Antibody Fv designs against a Collinsella TIGR04076 family protein

Target sequence (residues cited without a prefix): MRVSCVDQLGACRCHHGHKPGDVFDFDRDRGKMCAMACHVGFPYIDILRYGGTVPGNEPGTAKFCCPEVDTLNVWLAEIVDE

Starting Fv (heavy chain H: and light chain L:, each numbered sequentially): VH: QVQLQQSGAELARPGASVKLSCKASGYTSNIFEMQWLKQRPGQGLEWIGAINFLILLEKFTQKFKDKATLTADKSSTTAYMQLSSLASEDSAVYYCARYDLRDYLIDYWGQGTTLTVSS VL: QAVVTQESALTTSPGETVTLTCRSSTGAIKEDHIFNWVQEKPDHLFTGLIGGANDRVPGVPARFSGSLIGDKAALIITGAQTEDEAIYFCALRYEDHWVFGGGTKLTVL

Predicted starting complex, target first:
Amino acid sequence: MRVSCVDQLGACRCHHGHKPGDVFDFDRDRGKMCAMACHVGFPYIDILRYGGTVPGNEPGTAKFCCPEVDTLNVWLAEIVDE
Amino acid sequence: QVQLQQSGAELARPGASVKLSCKASGYTSNIFEMQWLKQRPGQGLEWIGAINFLILLEKFTQKFKDKATLTADKSSTTAYMQLSSLASEDSAVYYCARYDLRDYLIDYWGQGTTLTVSS
Amino acid sequence: QAVVTQESALTTSPGETVTLTCRSSTGAIKEDHIFNWVQEKPDHLFTGLIGGANDRVPGVPARFSGSLIGDKAALIITGAQTEDEAIYFCALRYEDHWVFGGGTKLTVL
């Protein structure tokens, strides 16, 4: 399961240092990701992992954002072949 | 170094549409957002909107959301802006500018495209 | 809607230090805020200068620097030169878009 930062919204730089273009393996790299991003991402990633579809997203993908007000990283989760 | 090359001057009639282009060349990544700005004579810059080259996500001010459409071709690193239902107030110079999403910099600007809408 | 305010005009002399300021209607501009300075020279020649406190675009002379002064962002030109006569825009990031100030016309006499 690949998770990529694909945009950054809001007035402020990310204090955790995440930037668009950052890519993580959600199963191996959770310790490298912001805990808030992991928390919000879990439900979406579980939907994809069990073969579900997230409304408004292409099959096998889900977009979600950080729950911060001043910096909203936009994340894209994707099923990747192993 | 990145260079932004914009399309040539346009002359259009009221009610028509025009499609402007902005090609990024040189050393460039796709981790940027292309900005579009309008400048009328004797006036400052007015931000129209932007397109993110990672996922092609469009953004607009409320004023331009029904006037402009932003698209991009990632393989040629080219952004496009289509302006519809042209009127005299659309006569201006239009600029593209690159916002580097990793460095938080508006670093490179196109040379501008002059649009003249005449009856 | 956010408004960005800049001095309309400033005059300086070669060799002097000049400070341009940029204020946000939404509150104080802080170190973690995203903002940029852009230069417009005659014949619509736009170039990026600085992001944040001091992230220069490659090729920008070292005499250009950024700062925060009180609640405002500042562009400081240390040892101004005649070719620095231009219009300087401040741009601030809000939500998903940018807001540009009206620009400061700098005259170097």

All structures and binding outcomes were predicted by computation, with no experimental measurement behind them.

1. The first candidate combined H:Y104K, L:I34K and L:G52L. In CDR-H3, H:Y104 hydrogen-bonded to target Q8 and lay against R13. In CDR-L1, L:I34 contacted A11, C12 and R13, while L:G52 in CDR-L2 grazed R13. The candidate was a poorer predicted binder, so the start remained the working design. All three positions lost R13, possibly because lysines are unwelcome beside an arginine.

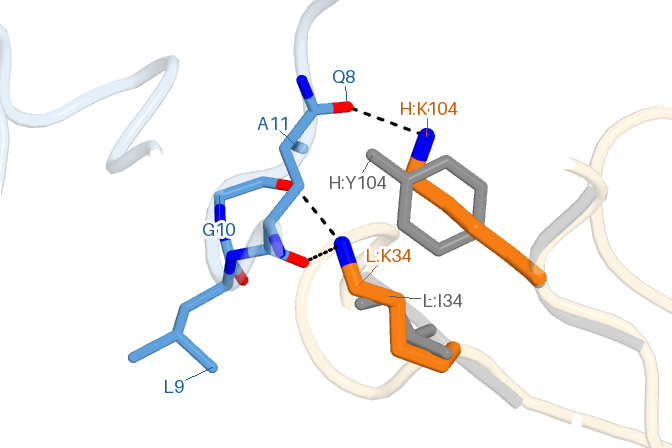
L:I34K and H:Y104K near target Q8 to A11, with old side chains gray (overlaid on the new pose), new ones orange and the target blue. In every panel, a dashed line is a polar contact in that particular model; some don't hold up in repeat predictions, and the text doesn't count them.

2. H:E33D shortened a CDR-H1 acid near the like-charged D7, and L:D32R replaced a CDR-L1 acid touching C12, R13 and H15. Predicted affinity increased, and this became the working design. H:D33 still faced D7, whereas L:R32 kept the earlier contacts and added hydrogen bonds to T71 and the R13 backbone. Its reach and charge plausibly suited a loop surface that included E68 and D70.

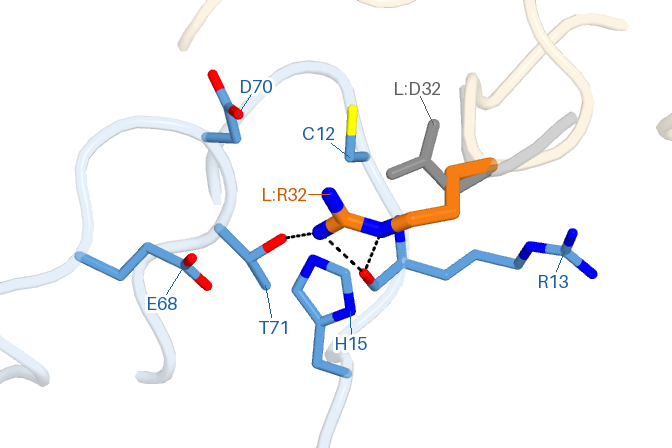
L:D32R with target C12, R13, H15, E68, D70 and T71.

3. H:Y104F removed the hydroxyl from a ring that hydrogen-bonded to Q8, and L:H33F replaced a CDR-L1 histidine resting on A11 and C12. The pair was predicted to be tolerated but was not adopted. H:F104 still covered Q8, R13 and K19, and L:F33 kept C12, suggesting that the lost hydrogen bond mattered little.

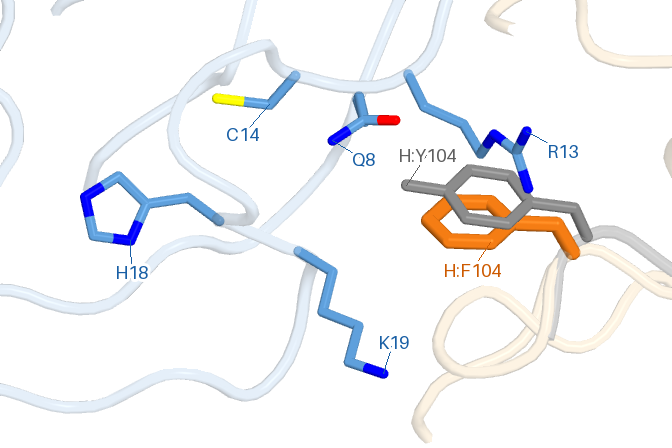
H:Y104F with target Q8, R13 and K19.

4. H:N52V and H:R102D accompanied H:Y104F. H:N52 in CDR-H2 hydrogen-bonded to D7 and the V6 backbone, while H:R102 in CDR-H3 engaged K19, P20 and D22. The candidate ranked far lower. H:D102 formed a salt bridge with K19 but lost the arginine's other bonds, and valine could not replace asparagine's hydrogen bonds. With H:Y104F previously tolerated, these losses were the likelier causes.

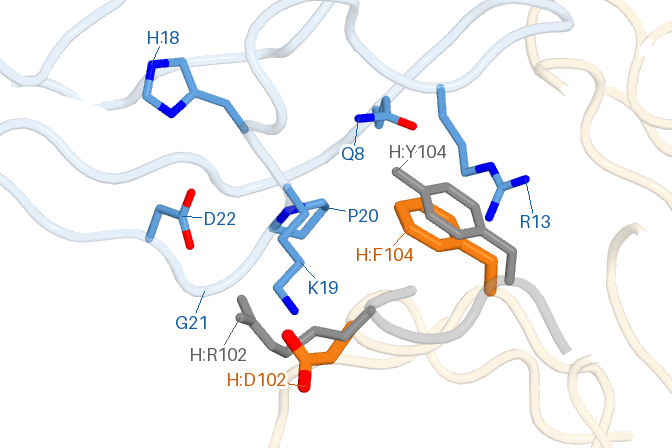
H:Y104F and H:R102D with target Q8, R13, K19, P20 and D22.

5. L:E95T and L:D96M replaced two CDR-L3 acids, the first bonded to G10 backbone to backbone and the second just brushing L9. Predicted affinity was essentially unchanged, and the working design stood. L:T95 preserved that bond, which required no particular side chain, and L:M96 found no stable partner.

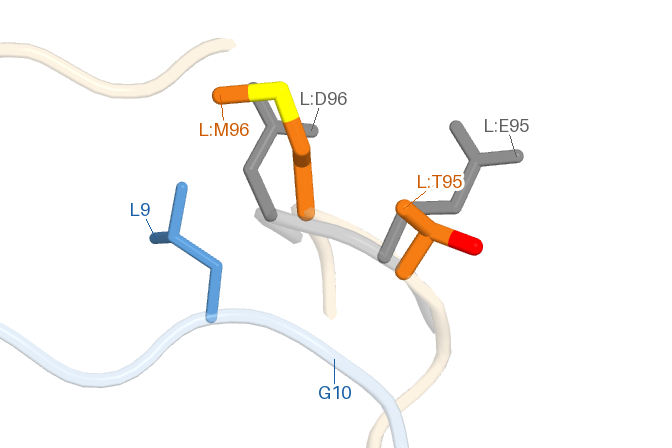
L:E95T and L:D96M with target L9 and G10.

6. H:I55L altered a CDR-H2 contact with V6, and H:Y104I replaced the ring spanning Q8, R13 and K19. Together they were predicted to impair binding and were dropped. H:L55 additionally reached L76, while H:I104 retained only R13. A branched side chain may have fitted this polar patch poorly, although neither edit was tested alone.

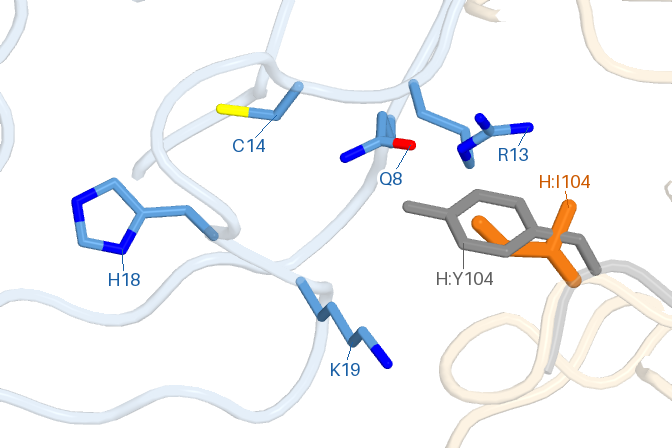
H:Y104I with target Q8, R13 and K19.

7. H:I31L changed a CDR-H1 residue lying against P20 and G21, and H:L101D changed a CDR-H3 leucine on P20. Predicted affinity decreased sharply. H:L31 made only glancing contact, and H:D101 brought another negative charge close to D7, already neighbored by H:D33. Repulsion was a likely explanation.

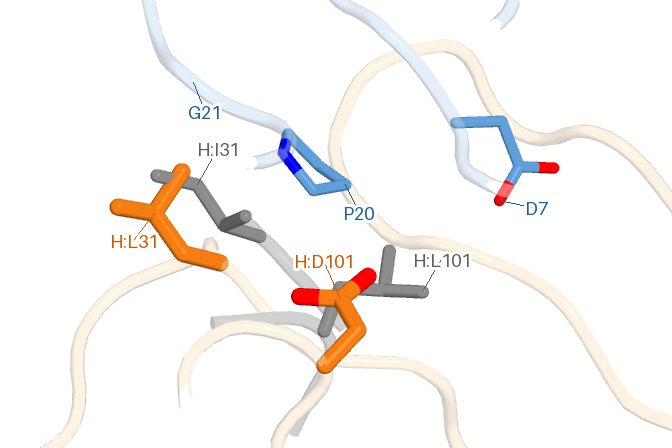
H:L101D and H:I31L with target D7, P20 and G21.

8. H:I31L, at the P20 and G21 contact, was next paired with L:D96M, at the edge of L9. This better predicted binder became the working design. H:L31 settled against V6 and P20, and L:M96 lay against L9 with a backbone hydrogen bond. These nonpolar contacts apparently outweighed the loss of most H:R102 interactions. Neither edit had formed them in its earlier pairing, so credit could not be divided, but the result implicated H:L101D in candidate 7.

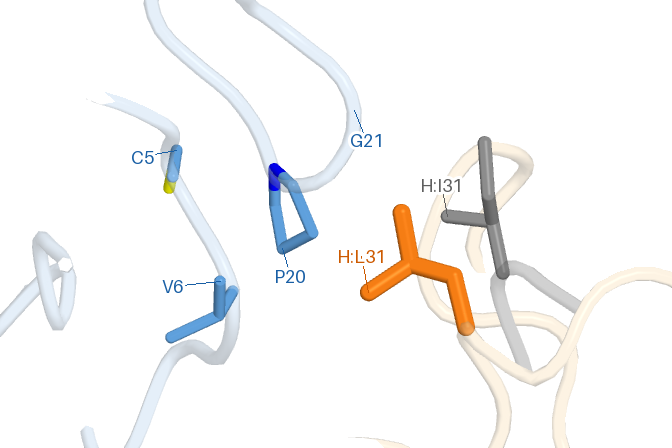
H:I31L with target C5, V6, P20 and G21.

9. L:H33F and L:E95A replaced a histidine on C12 and a glutamate that now only skimmed L9, G10 and A11. The candidate ranked about level and was not kept. Both new residues reproduced the old contacts, suggesting little dependence on either original side chain.

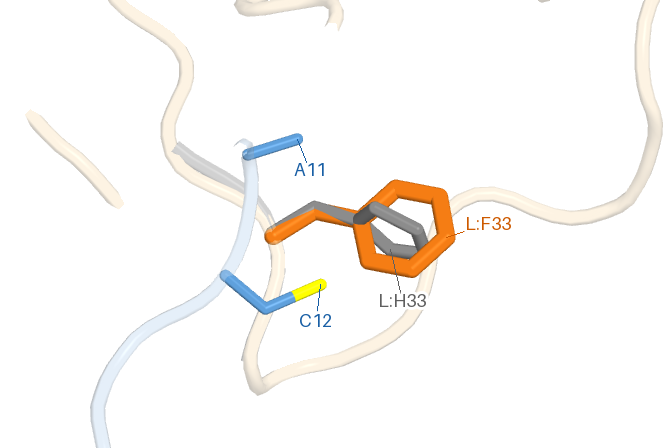
L:H33F with target A11 and C12.

10. H:R102S, L:R93K and L:E95T were introduced together. H:R102 held only a backbone bond to K19, L:R93 in CDR-L3 touched A11 and bonded to the Q8 backbone, and L:E95 remained peripheral. The combination was predicted to be advantageous and became the working design. Serine kept the K19 bond, threonine rested on G10, and H:L57 gained contact with L9. L:K93 bonded to the backbones of Q8, L9 and G10, where its ammonium group plausibly suited clustered carbonyls, though its contribution was not isolated.

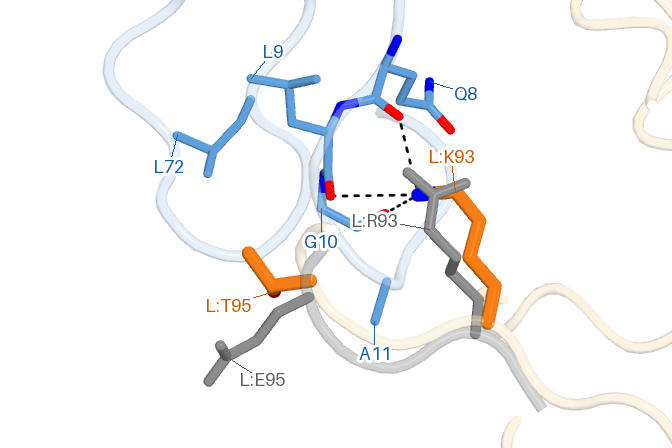
L:R93K and L:E95T with target Q8 to A11 and L72.

11. L:R32N shortened the arginine, whose partners now included H15, T71 and, through a salt bridge, E68. L:T95Q replaced the threonine on G10. The candidate ranked lower. L:N32 kept only C12 and the R13 backbone bond, and L:Q95 made marginal contacts. Because position L:95 had accepted several residues, losing the arginine was the likelier cause.

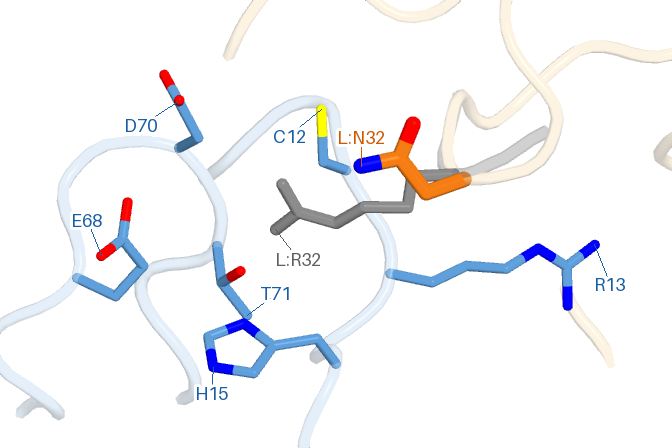
L:R32N with target C12, R13, H15, E68 and T71.

12. H:D33E restored the original acid near D7, while H:Y104F again removed the hydroxyl beside Q8. Predicted binding held steady, and the working design was retained. H:E33 still faced D7, and H:F104 kept R13 and K19. This apparent indifference to acid length pointed to L:D32R as the source of candidate 2's gain.

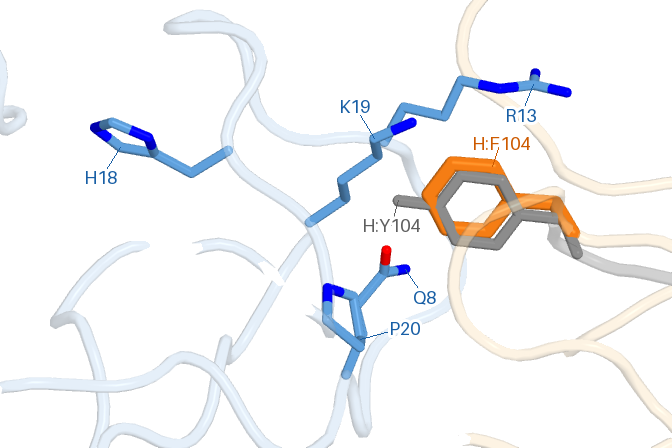
H:Y104F with target Q8, R13 and K19.

13. L:I34Q replaced an isoleucine that touched R13 and bonded to the A11 backbone, and L:K93L replaced the lysine bonded to Q8, L9 and G10. These edits were predicted to be severely damaging. L:Q34 gained a hydrogen bond to Q8 but left R13. Leucine, lacking a side-chain donor, lost all the lysine's bonds, which probably contributed heavily.

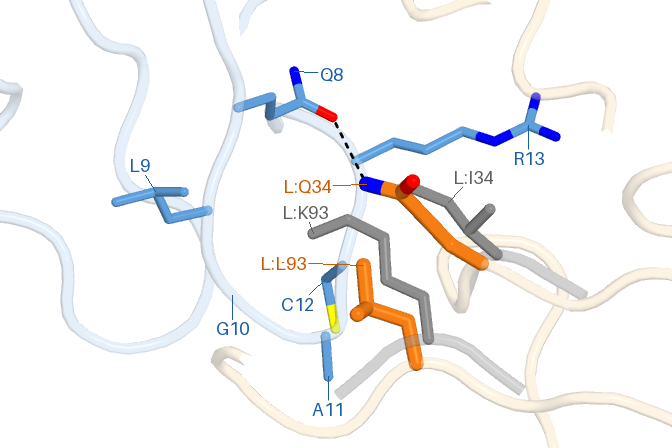
L:I34Q and L:K93L with target Q8 to R13.

14. H:L54F enlarged a CDR-H2 residue on V6, and H:Y104A removed the ring over Q8, R13 and K19. Predicted affinity barely moved, and neither edit was carried forward. H:F54 stayed on V6, while H:A104 had no stable contact. The contacts did not explain this tolerance. Either phenylalanine compensated or the tyrosine was dispensable, so lost ring contacts alone were a doubtful explanation for candidate 6.

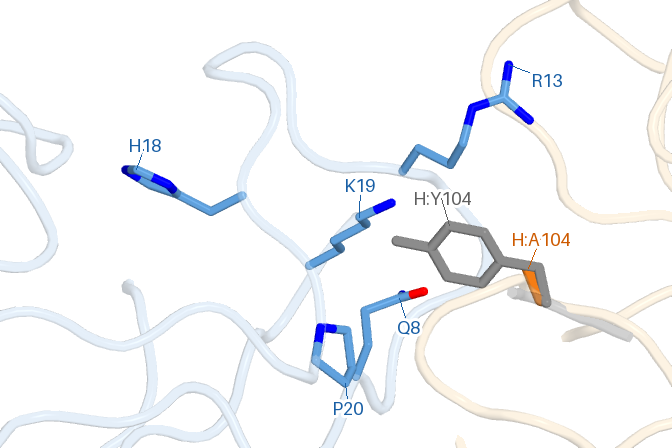
H:Y104A with target Q8, R13 and K19.

15. L:R32D reverted the arginine reaching E68 and T71, L:A53T changed a CDR-L2 residue without stable contacts, and L:M96N replaced the methionine on L9. The result was a much poorer predicted binder. L:D32 lost E68 and T71, L:N96 left L9, and L:T53 gained nothing. Placing an acid near E68 while giving up a nonpolar contact probably compounded the loss.

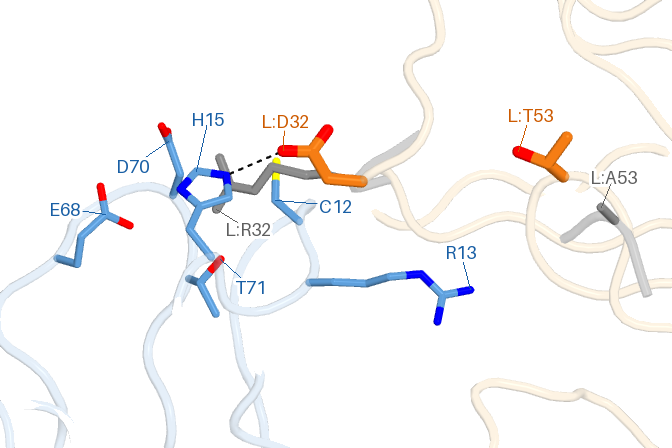
L:R32D and L:A53T with target R13, H15, E68, D70 and T71.

16. H:L57V shortened the CDR-H2 leucine on L9, and L:K93N replaced the lysine holding the Q8 to G10 backbone. Predicted affinity fell steeply. Valine no longer reached L9, and asparagine only grazed G10 and A11. Alongside candidate 13, this suggested that L:93 needed length and positive charge, with polarity alone insufficient.

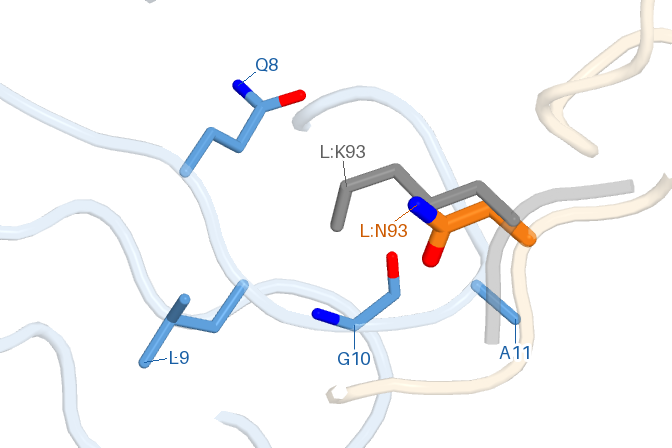
L:K93N with target Q8, L9, G10 and A11.

17. H:L57F and H:S102F put aromatic rings at the L9 contact and the K19 backbone bond, respectively. The candidate ranked far below the working design. Both contacts survived, and H:F102 also lay against K19, but H:L31 lost V6, H:I55 lost K63 and L:H33 lost its bond to R13. The added bulk may have shifted the fit, though the contacts gave no clear cause.

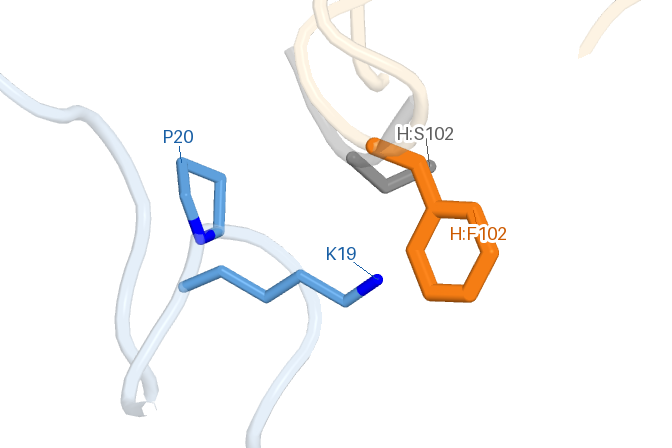
H:S102F with target K19 and P20.

Candidate 10 was the best design overall, ranking far above the start with a confidently predicted interface. It carried H:I31L, H:E33D, H:R102S, L:D32R, L:R93K, L:E95T and L:D96M.

Final Fv: VH: QVQLQQSGAELARPGASVKLSCKASGYTSNLFDMQWLKQRPGQGLEWIGAINFLILLEKFTQKFKDKATLTADKSSTTAYMQLSSLASEDSAVYYCARYDLSDYLIDYWGQGTTLTVSS VL: QAVVTQESALTTSPGETVTLTCRSSTGAIKERHIFNWVQEKPDHLFTGLIGGANDRVPGVPARFSGSLIGDKAALIITGAQTEDEAIYFCALKYTMHWVFGGGTKLTVL

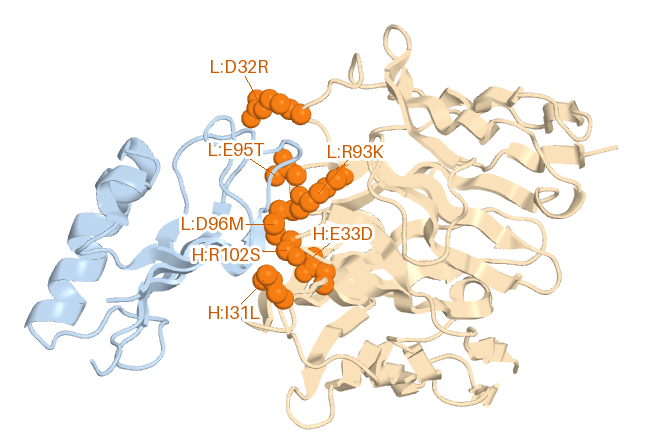
The final complex, with the target pale blue, the binder pale orange and side chains differing from the start as orange spheres.

The predictions favored two long, positive light-chain side chains: arginine at L:32, reaching H15, E68 and T71, and lysine at L:93, bonding to the Q8 to G10 backbone. Around them, they favored aliphatic residues on the target's nonpolar spots, with H:L31 and H:L101 against V6 or P20, H:L57 and L:M96 against L9, and L:I34 beside R13. The polar H:N52 and H:K59 engaged D7, and a small serine sufficed at H:102. Positions H:33, L:33 and L:95 accepted the modest changes tried, and H:104 accepted phenylalanine or, alongside H:L54F, alanine.

The predictions disfavored combinations that added an acid near D7, placed lysines at H:104 and L:34, removed the H:N52 hydrogen bonds, put rings at both H:57 and H:102, or replaced either key positive residue. Since every candidate carried several edits, these position-by-position preferences remained inferences.